# Side-chain changes in a nanobody designed against an Acidobacteriota cytoplasmic protein

The target was a cytoplasmic protein from an Acidobacteriota bacterium, possibly a single domain of it.

Target sequence: MAADPVEVDPKHYVVEFENDRVRVLRVKFGPHEKSVMHAHPEGISVSLTGRDMKFTLPNGRMRHLLGRAGDVVWYEAHEHLAENLSAQPYESIHIELKK

Starting nanobody, numbered sequentially along the chain: QVQLQESGGGLVQAGGSLRLSCAASGNTSRIYRMGWYRQAPGKERELVASITRNGILAYADSVKGRFTISRDNAKNTVYLQMNSLKPEDTAVYYCAASLGGSALFDITEGDPYAYWGQGTQVTVSS

In silico complex, binder last:
Amino acid sequence: MAADPVEVDPKHYVVEFENDRVRVLRVKFGPHEKSVMHAHPEGISVSLTGRDMKFTLPNGRMRHLLGRAGDVVWYEAHEHLAENLSAQPYESIHIELKK
Amino acid sequence: QVQLQESGGGLVQAGGSLRLSCAASGNTSRIYRMGWYRQAPGKERELVASITRNGILAYADSVKGRFTISRDNAKNTVYLQMNSLKPEDTAVYYCAASLGGSALFDITEGDPYAYWGQGTQVTVSS
Repeated sequence: MAADPVEVDPKHYVVEFENDRVRVLRVKFGPHEKSVMHAHPEGISVSLTGRDMKFTLPNGRMRHLLGRAGDVVWYEAHEHLAENLSAQPYESIHIELKK
Repeated sequence: QVQLQESGGGLVQAGGSLRLSCAASGNTSRIYRMGWYRQAPGKERELVASITRNGILAYADSVKGRFTISRDNAKNTVYLQMNSLKPEDTAVYYCAASLGGSALFDITEGDPYAYWGQGTQVTVSS
């Protein structure tokens, strides 16, 4: 059973709204903050700030993701731990698709 | 439909630099993401760096700060500037392109929307 970010990491993942088709999360990380390991279904992320993040995947692989405010990213279903590597806060809107 | 041609590999001393190029040809207008993967003998192919059409970047943690990916959309070409090379960077480097789907993680070997180049050898001597 995959860990729901809103349940396991409510500091960083807060529901903006939810209906039968989507759940929209407001995602906020302070400088250098880490999430716990959690999972998302497929969806879209819209960065509100610049992004300097590290994702750690269940198999231990790490990815450094860089982007700008306004970037729109499609994500397939995944599990990760996210870490803000920046001295600046990170904020995004993440839209989870429902079947 | 899409062909990818790598160039720029070779033999280099530790601490040196190389610049890899990958030119895409064919039906290139729908390419969303291009990037570099590498495979050393006995190891799995791993992401090195990728860049989307709109400039979103991803780097393997092991190369961040040493390697820089860039893209020339007019030439349908992606570059990998590799600085401060180490013997552990020795591998065959593959260019990859994806037409759709994920912007984020690995382009998987079975992805029907992905294209791969033939590979170019990079050898870093100690």

All structures and outcomes described here were computed predictions, and none was measured in a laboratory.

## 1. Positions 58 and 113

The first mutant changed A to V at position 58, in CDR2, and Y to N at position 113, in CDR3. Predicted affinity rose relative to the starting design. The binder's A58 had only grazed target H64 and L65, whereas valine packed against target R63, whose long aliphatic stem offers a surface for a small hydrophobic group. Position 113 had no lasting target contact in either form. Valine was therefore the likelier cause, although the changes were not tested separately. Both entered the running best.

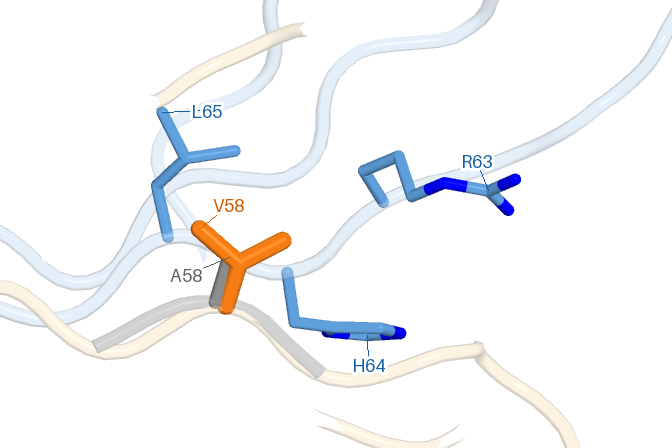
A to V at position 58 beside target R63, H64 and L65, with the old side chain in gray, the new one in orange and target residues in blue. Only one of the repeated predictions is pictured each time, with dashes for its possible hydrogen bonds; a bond that most other predictions lack is treated as absent in the text.

## 2. Position 59

Changing Y to L at position 59, in CDR2, weakened the modelled interaction. Tyrosine had formed a main-chain hydrogen bond with target H64 and packed against target L66, both on the same strand. Leucine kept the bond, which requires no particular side chain, but lost the packing. Binder S102 gained contact with target E76, apparently too little to compensate in this background. The change was discarded.

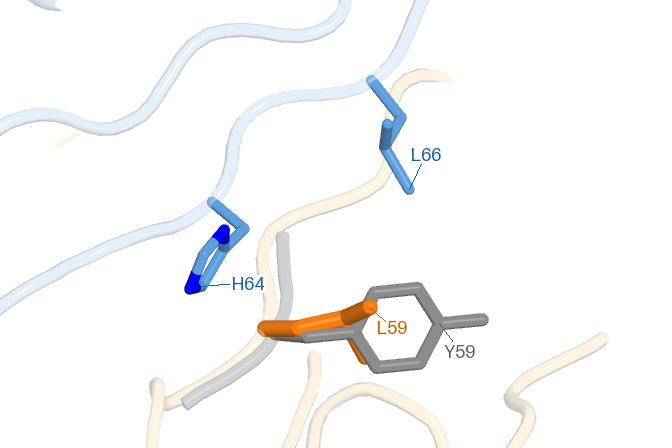
Y to L at position 59, shown with target H64 and L66.

## 3. Positions 59 and 102

This mutant paired Y to L at position 59 with S to R at position 102, in CDR3, and was expected to hurt binding. Leucine again lost contact with target L66. Serine had hydrogen-bonded to target E76 and the backbone of target W74, but arginine merely brushed E76 despite their opposite charges. Binder A103 gained packing on target Y75. Since the leucine change was already unfavorable alone, the cost of arginine remained unclear. Neither change was kept.

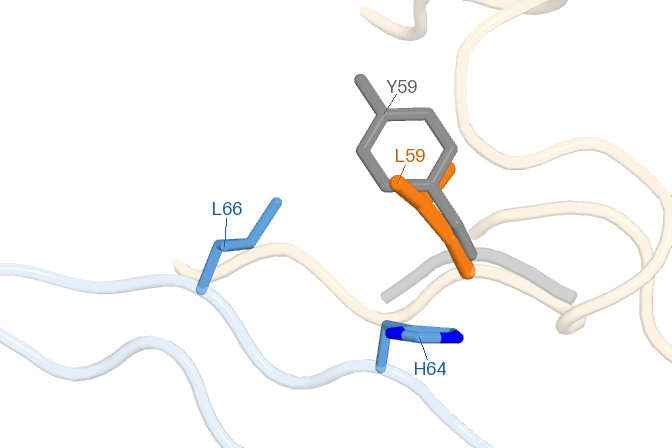
The change from Y to L at position 59 near target H64 and L66.

## 4. Position 101

Predicted affinity fell with G to F at position 101, in CDR3. Glycine had lain at the fringe of target W74 and E76, and phenylalanine packed against W74. This added aromatic contact did not explain the decline, although a bulky ring might have been awkward for the loop to accommodate. The running best retained glycine.

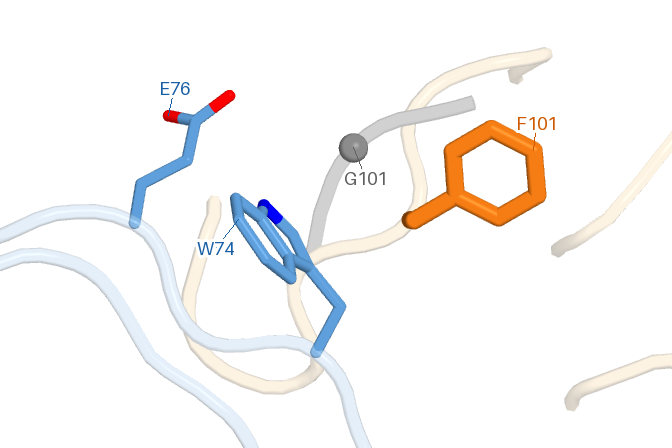
G to F at position 101, with target W74 and E76.

## 5. Positions 58, 99 and 102

The changes V to D at position 58, L to I at position 99 and S to P at position 102 were predicted to destabilize the complex severely. No reliable binding arrangement emerged, so only the earlier contacts could be interpreted. Aspartate put a charge where valine had packed on target R63, and proline lacked the hydroxyl and backbone NH with which serine could bond near target W74 and E76. Binder L99, in CDR3, had made no persistent contact. The damage could not be assigned to one change, and all were dropped.

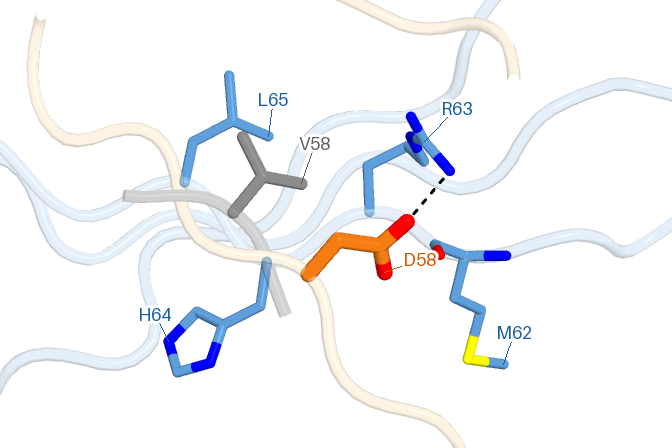
V to D at position 58 alongside target M62, R63, H64 and L65.

## 6. Positions 57, 58 and 105

With L to W at position 57, V to W at position 58 and F to R at position 105, predicted affinity fell sharply. The mutant could not be placed on the target with confidence. In the running best, binder L57 had packed on target L66 and bonded to its backbone, next to the contact of binder V58 with target R63. Adjacent tryptophans may have crowded this close pairing of main chains. In CDR3, arginine also removed the ring that had rested on target E76 and H78. The mutant was set aside.

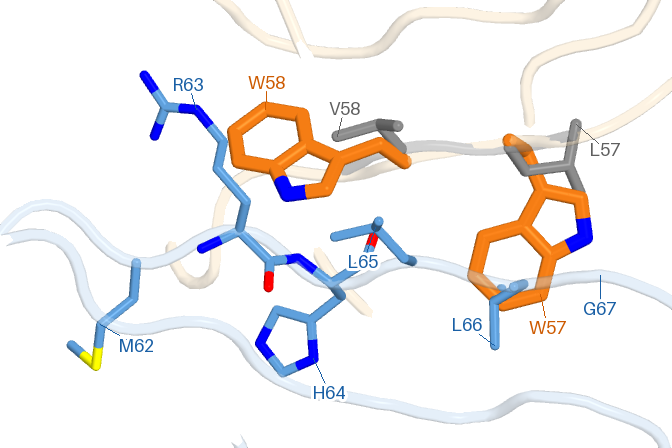
L to W at position 57 and V to W at position 58, laid onto the earlier design's pose beside target residues M62 to G67.

## 7. Positions 54 and 58

Combining N to G at position 54, in CDR2, with V to D at position 58 made the modelled interaction much weaker. Its geometry was too uncertain to assign contacts. Binder N54 had hydrogen-bonded to target R68 through its backbone, which glycine could in principle also do. Suspicion thus fell more on the recurring aspartate, a poor substitute for hydrophobic packing even beside the positive target R63. Neither change was carried forward.

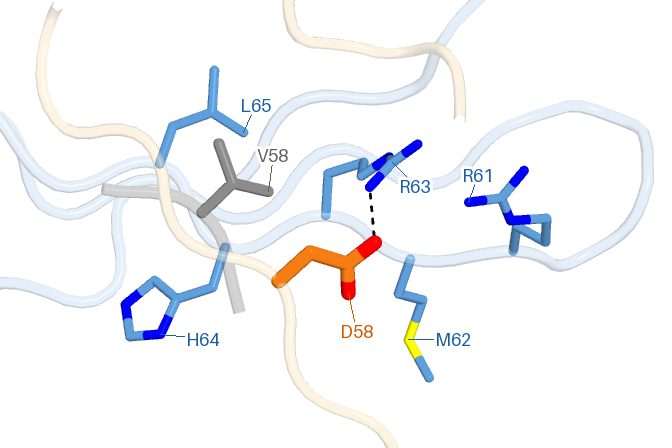
V to D at position 58, shown with target residues R61 to L65.

## 8. Positions 29, 58 and 102

This mutant carried S to F at position 29, V to D at position 58 and S to R at position 102, and was expected to hurt binding greatly. It yielded no dependable model of the complex. Binder S29, in CDR1, had lacked a regular target contact, while the other changes removed side chains engaging target R63, W74 and E76. Arginine at 102 had allowed a defined complex in mutant 3, so aspartate at 58 was again the leading suspect, though never isolated. The running best stood.

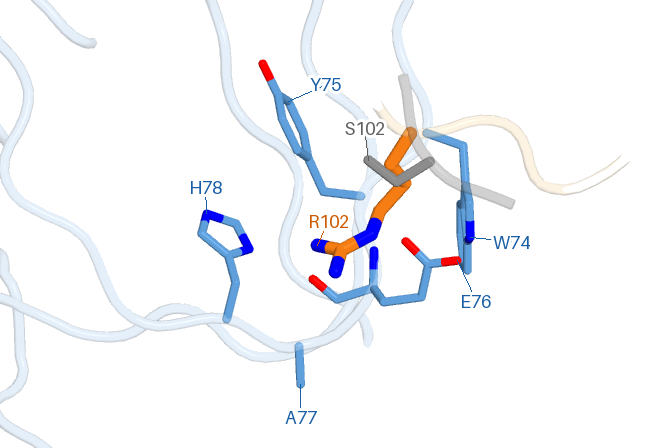
S to R at position 102, laid onto the earlier design's pose near target residues W74 to H78.

## 9. Position 103

A to I at position 103, in CDR3, was predicted to stabilize the complex. Alanine had made only marginal contact with target V73 and W74. Isoleucine packed against target L65, V73 and Y75, a hydrophobic patch spanning two strands that plausibly suited its larger nonpolar side chain. Binder F105 lost its packing on target H78, but this single change was favorable overall and joined the running best.

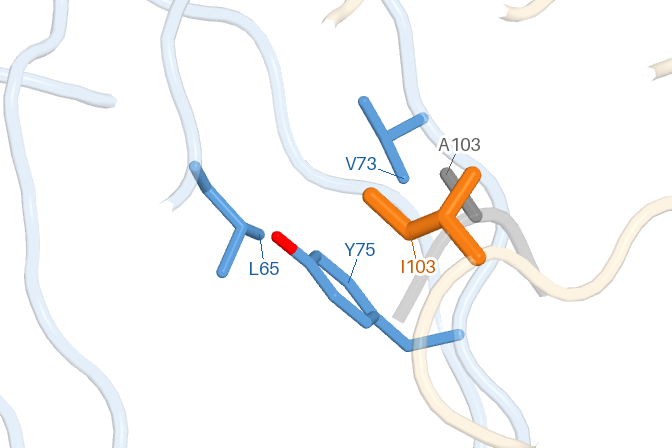
A to I at position 103, with target L65, V73 and Y75.

## 10. Positions 59, 101 and 103

Predicted affinity dropped steeply with Y to L at position 59, G to Q at position 101 and I to A at position 103. Leucine gave up packing on target L66, and glutamine, like glycine, scarcely reached target W74. Alanine contacted target V73 and Y75 and formed a main-chain bond with W74, but did not reach L65. Binder D106 lost its salt bridge to target R61, while framework residues D61 and K64 gained contacts with target H64. Trimming hydrophobic side chains in both loops may have outweighed those gains. None of the changes was retained.

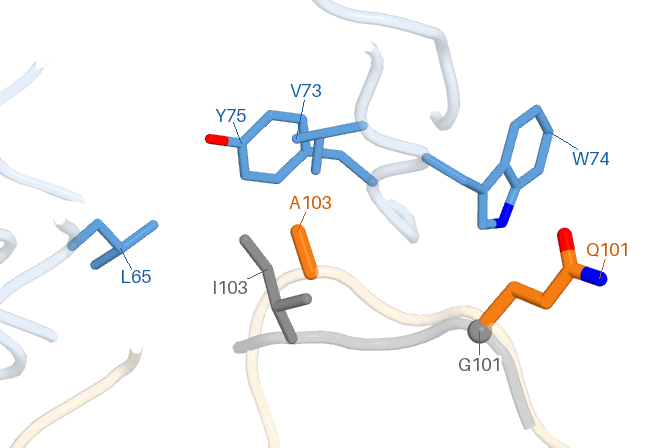
I to A at position 103 and G to Q at position 101, with target L65, V73, W74 and Y75.

## 11. Positions 56, 102 and 103

The modelled interaction weakened with I to Y at position 56, S to E at position 102 and I to R at position 103. In CDR2, isoleucine had packed on target D71. Tyrosine extended this to target R51, L65, G67 and V73, and hydrogen-bonded to R51. In CDR3, however, glutamate lost serine's bond to the like-charged target E76, and arginine left the hydrophobic patch.

Binder K64 also lost its salt bridge to target D52, and binder L104 its packing on target F55 and H78, although L104 and binder D61 gained backbone bonds. Any benefit of tyrosine may have been masked by these losses. The mutant was discarded.

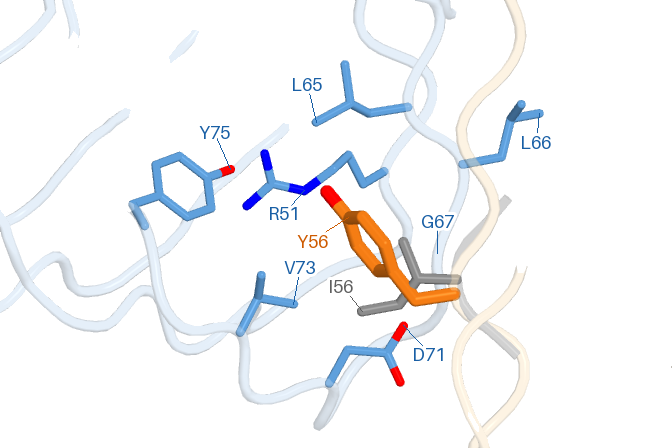
I to Y at position 56 among target R51, L65, G67, D71 and V73.

## 12. Positions 57, 59 and 101

Together, L to I at position 57, Y to L at position 59 and G to Q at position 101 were expected to help binding. Isoleucine preserved both the packing and the main-chain bond with target L66. Leucine retained only the backbone bond to target H64, glutamine remained peripheral to target W74, and binder I103 lost contact with target L65.

These contacts did not account for the gain. The changes at 59 and 101 had also appeared in mutant 10, suggesting that their effect depended on isoleucine at 57, at 103 or at both. The whole mutant became the running best.

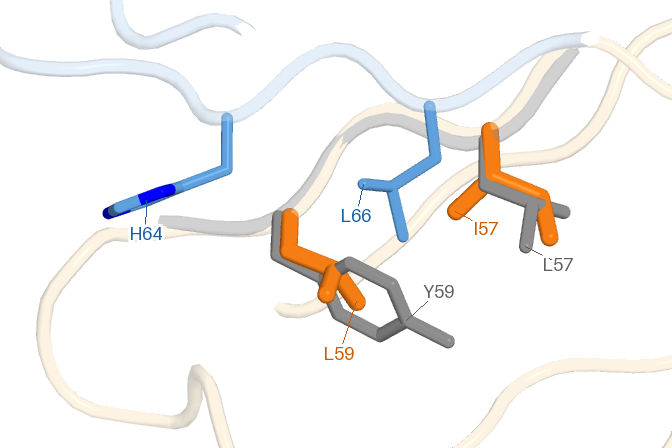
Y to L at position 59 and L to I at position 57, beside target H64 and L66.

## 13. Positions 59, 104 and 106

Changing L to I at position 59, L to T at position 104 and D to I at position 106 was predicted to destabilize the complex greatly. No trustworthy pose was obtained. Binder L59 had bonded to the backbone of target H64, and binder L104 had packed on target F55, Y75 and H78. Binder D106, in CDR3, had formed salt bridges with target R61 and R63, which isoleucine could not reproduce. Losing that charge was a plausible but unproven cause, and the changes were dropped.

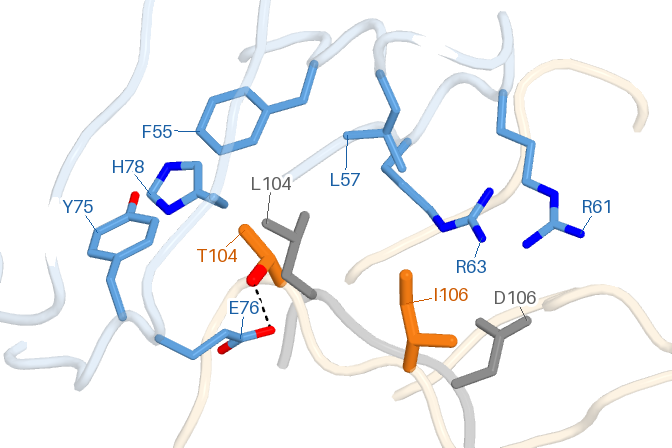
L to T at position 104 and D to I at position 106, with target F55, R61, R63, Y75 and H78.

## 14. Position 104

L to F at position 104 lowered predicted affinity. Phenylalanine kept leucine's contacts with target F55, Y75 and H78 and added target L57, while binder V58 gained packing on target L65. The wider contact offered no explanation for the decline, though the rigid ring may have fitted less comfortably. Leucine stayed in the running best.

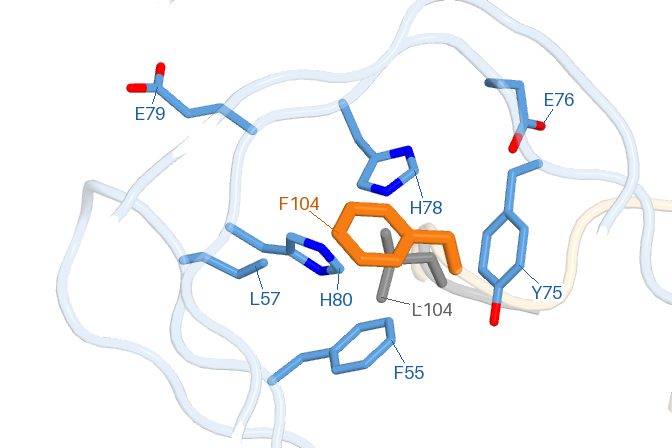
L to F at position 104, with target F55, L57, Y75 and H78.

## 15. Positions 54, 58 and 105

The modelled interaction became far weaker with N to L at position 54, V to W at position 58 and F to A at position 105. The mutant's placement on the target was unresolved. Leucine replaced the residue whose backbone had bonded to target R68, and alanine removed the ring lying against target E76. As in mutant 6, tryptophan may have been too large for valine's site beside target R63, but it was not tested alone. No change was adopted.

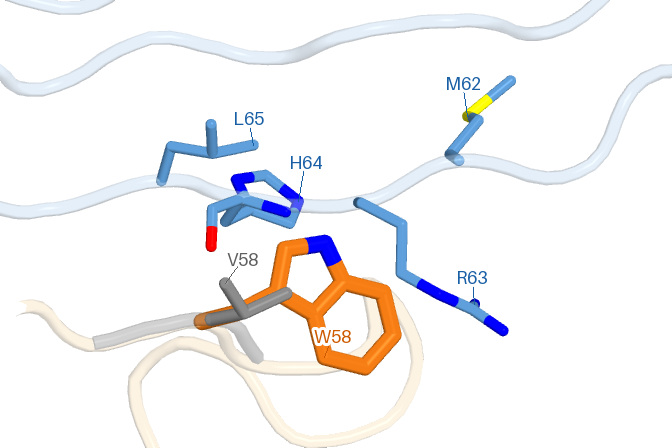
V to W at position 58, laid onto the earlier design's pose beside target residues M62 to L65.

## 16. Positions 58 and 59

V to T at position 58 with L to D at position 59 caused a large fall in predicted affinity. Threonine, similar in shape to valine, still packed on target R63. Aspartate kept the main-chain bond with target H64 and added another hydrogen bond to it. However, binder D61 lost its own bond to H64, and binder K64 its salt bridge to target D52. The new charge may have disturbed this polar network, or the more polar pair may have been costlier to bury. Both changes were discarded.

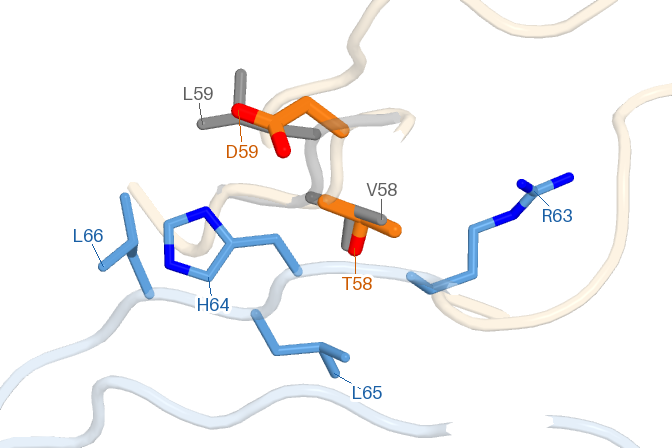
L to D at position 59 and V to T at position 58, with target R63, H64, L65 and L66.

## 17. Positions 54, 104 and 105

Predicted affinity rose with N to H at position 54, L to N at position 104 and F to L at position 105. Histidine lost the backbone bond to target R68 and stayed in only faint contact. Asparagine at 104 gave up packing on target F55 and H78, but packed on Y75 and E76 and hydrogen-bonded to the E76 backbone. Leucine at 105 rested on E76 as phenylalanine had.

Binder I103 regained target L65 and formed a main-chain bond with target W74, and binder D61 formed one with target M62, while binder S102 lost its bond to E76. Better backbone pairing may have underlain the gain, although no single change could be credited. All were kept.

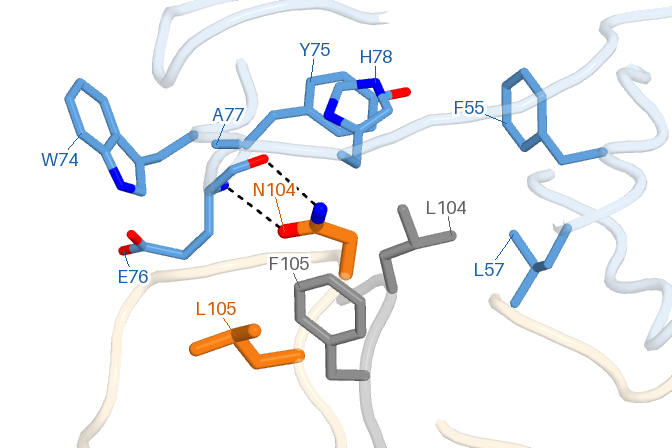
L to N at position 104 and F to L at position 105, with target F55, W74, Y75, E76 and H78.

## The resulting design

Mutant 17 was the best design overall, with a confidently modelled interface and a predicted affinity far above that of the start. It differed from the starting nanobody by H54, I57, V58, L59, Q101, I103, N104, L105 and N113.

Final sequence: QVQLQESGGGLVQAGGSLRLSCAASGNTSRIYRMGWYRQAPGKERELVASITRHGIIVLADSVKGRFTISRDNAKNTVYLQMNSLKPEDTAVYYCAASLGQSINLDITEGDPNAYWGQGTQVTVSS

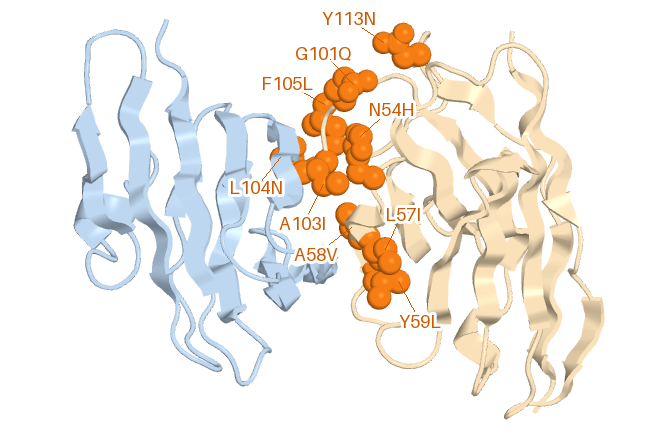
The whole final complex, with the target in pale blue, the binder in pale orange and side chains that differ from the start as orange spheres.

## What the predictions favored at this target

The predictions favored main-chain pairing along the target strand from M62 to L66, through binder positions 57, 59 and 61. Compact hydrophobic side chains accompanied it: binder I56 on target D71 and V73, I57 on target L66, and V58 and framework L47 on target R63. Leucine at 59 was unfavorable alone and was retained only in combination. Nearby, binder D61 and K64 bonded to target H64, and K64 paired with target D52.

In CDR3, the clearest preference was for isoleucine at 103, covering target L65, V73 and Y75. The best design also had a small polar side chain at 104 to bond with the backbone of target E76, a hydrophobic one at 105 to rest on that residue, and an acid at 106 facing target R63.

The predictions disfavored phenylalanine at 101 or 104, even though each added contact. On the less direct evidence of combined changes, they also argued against aspartate or tryptophan at 58, aspartate at 59, charged residues or proline at 102, arginine at 103 and removal of the acid at 106.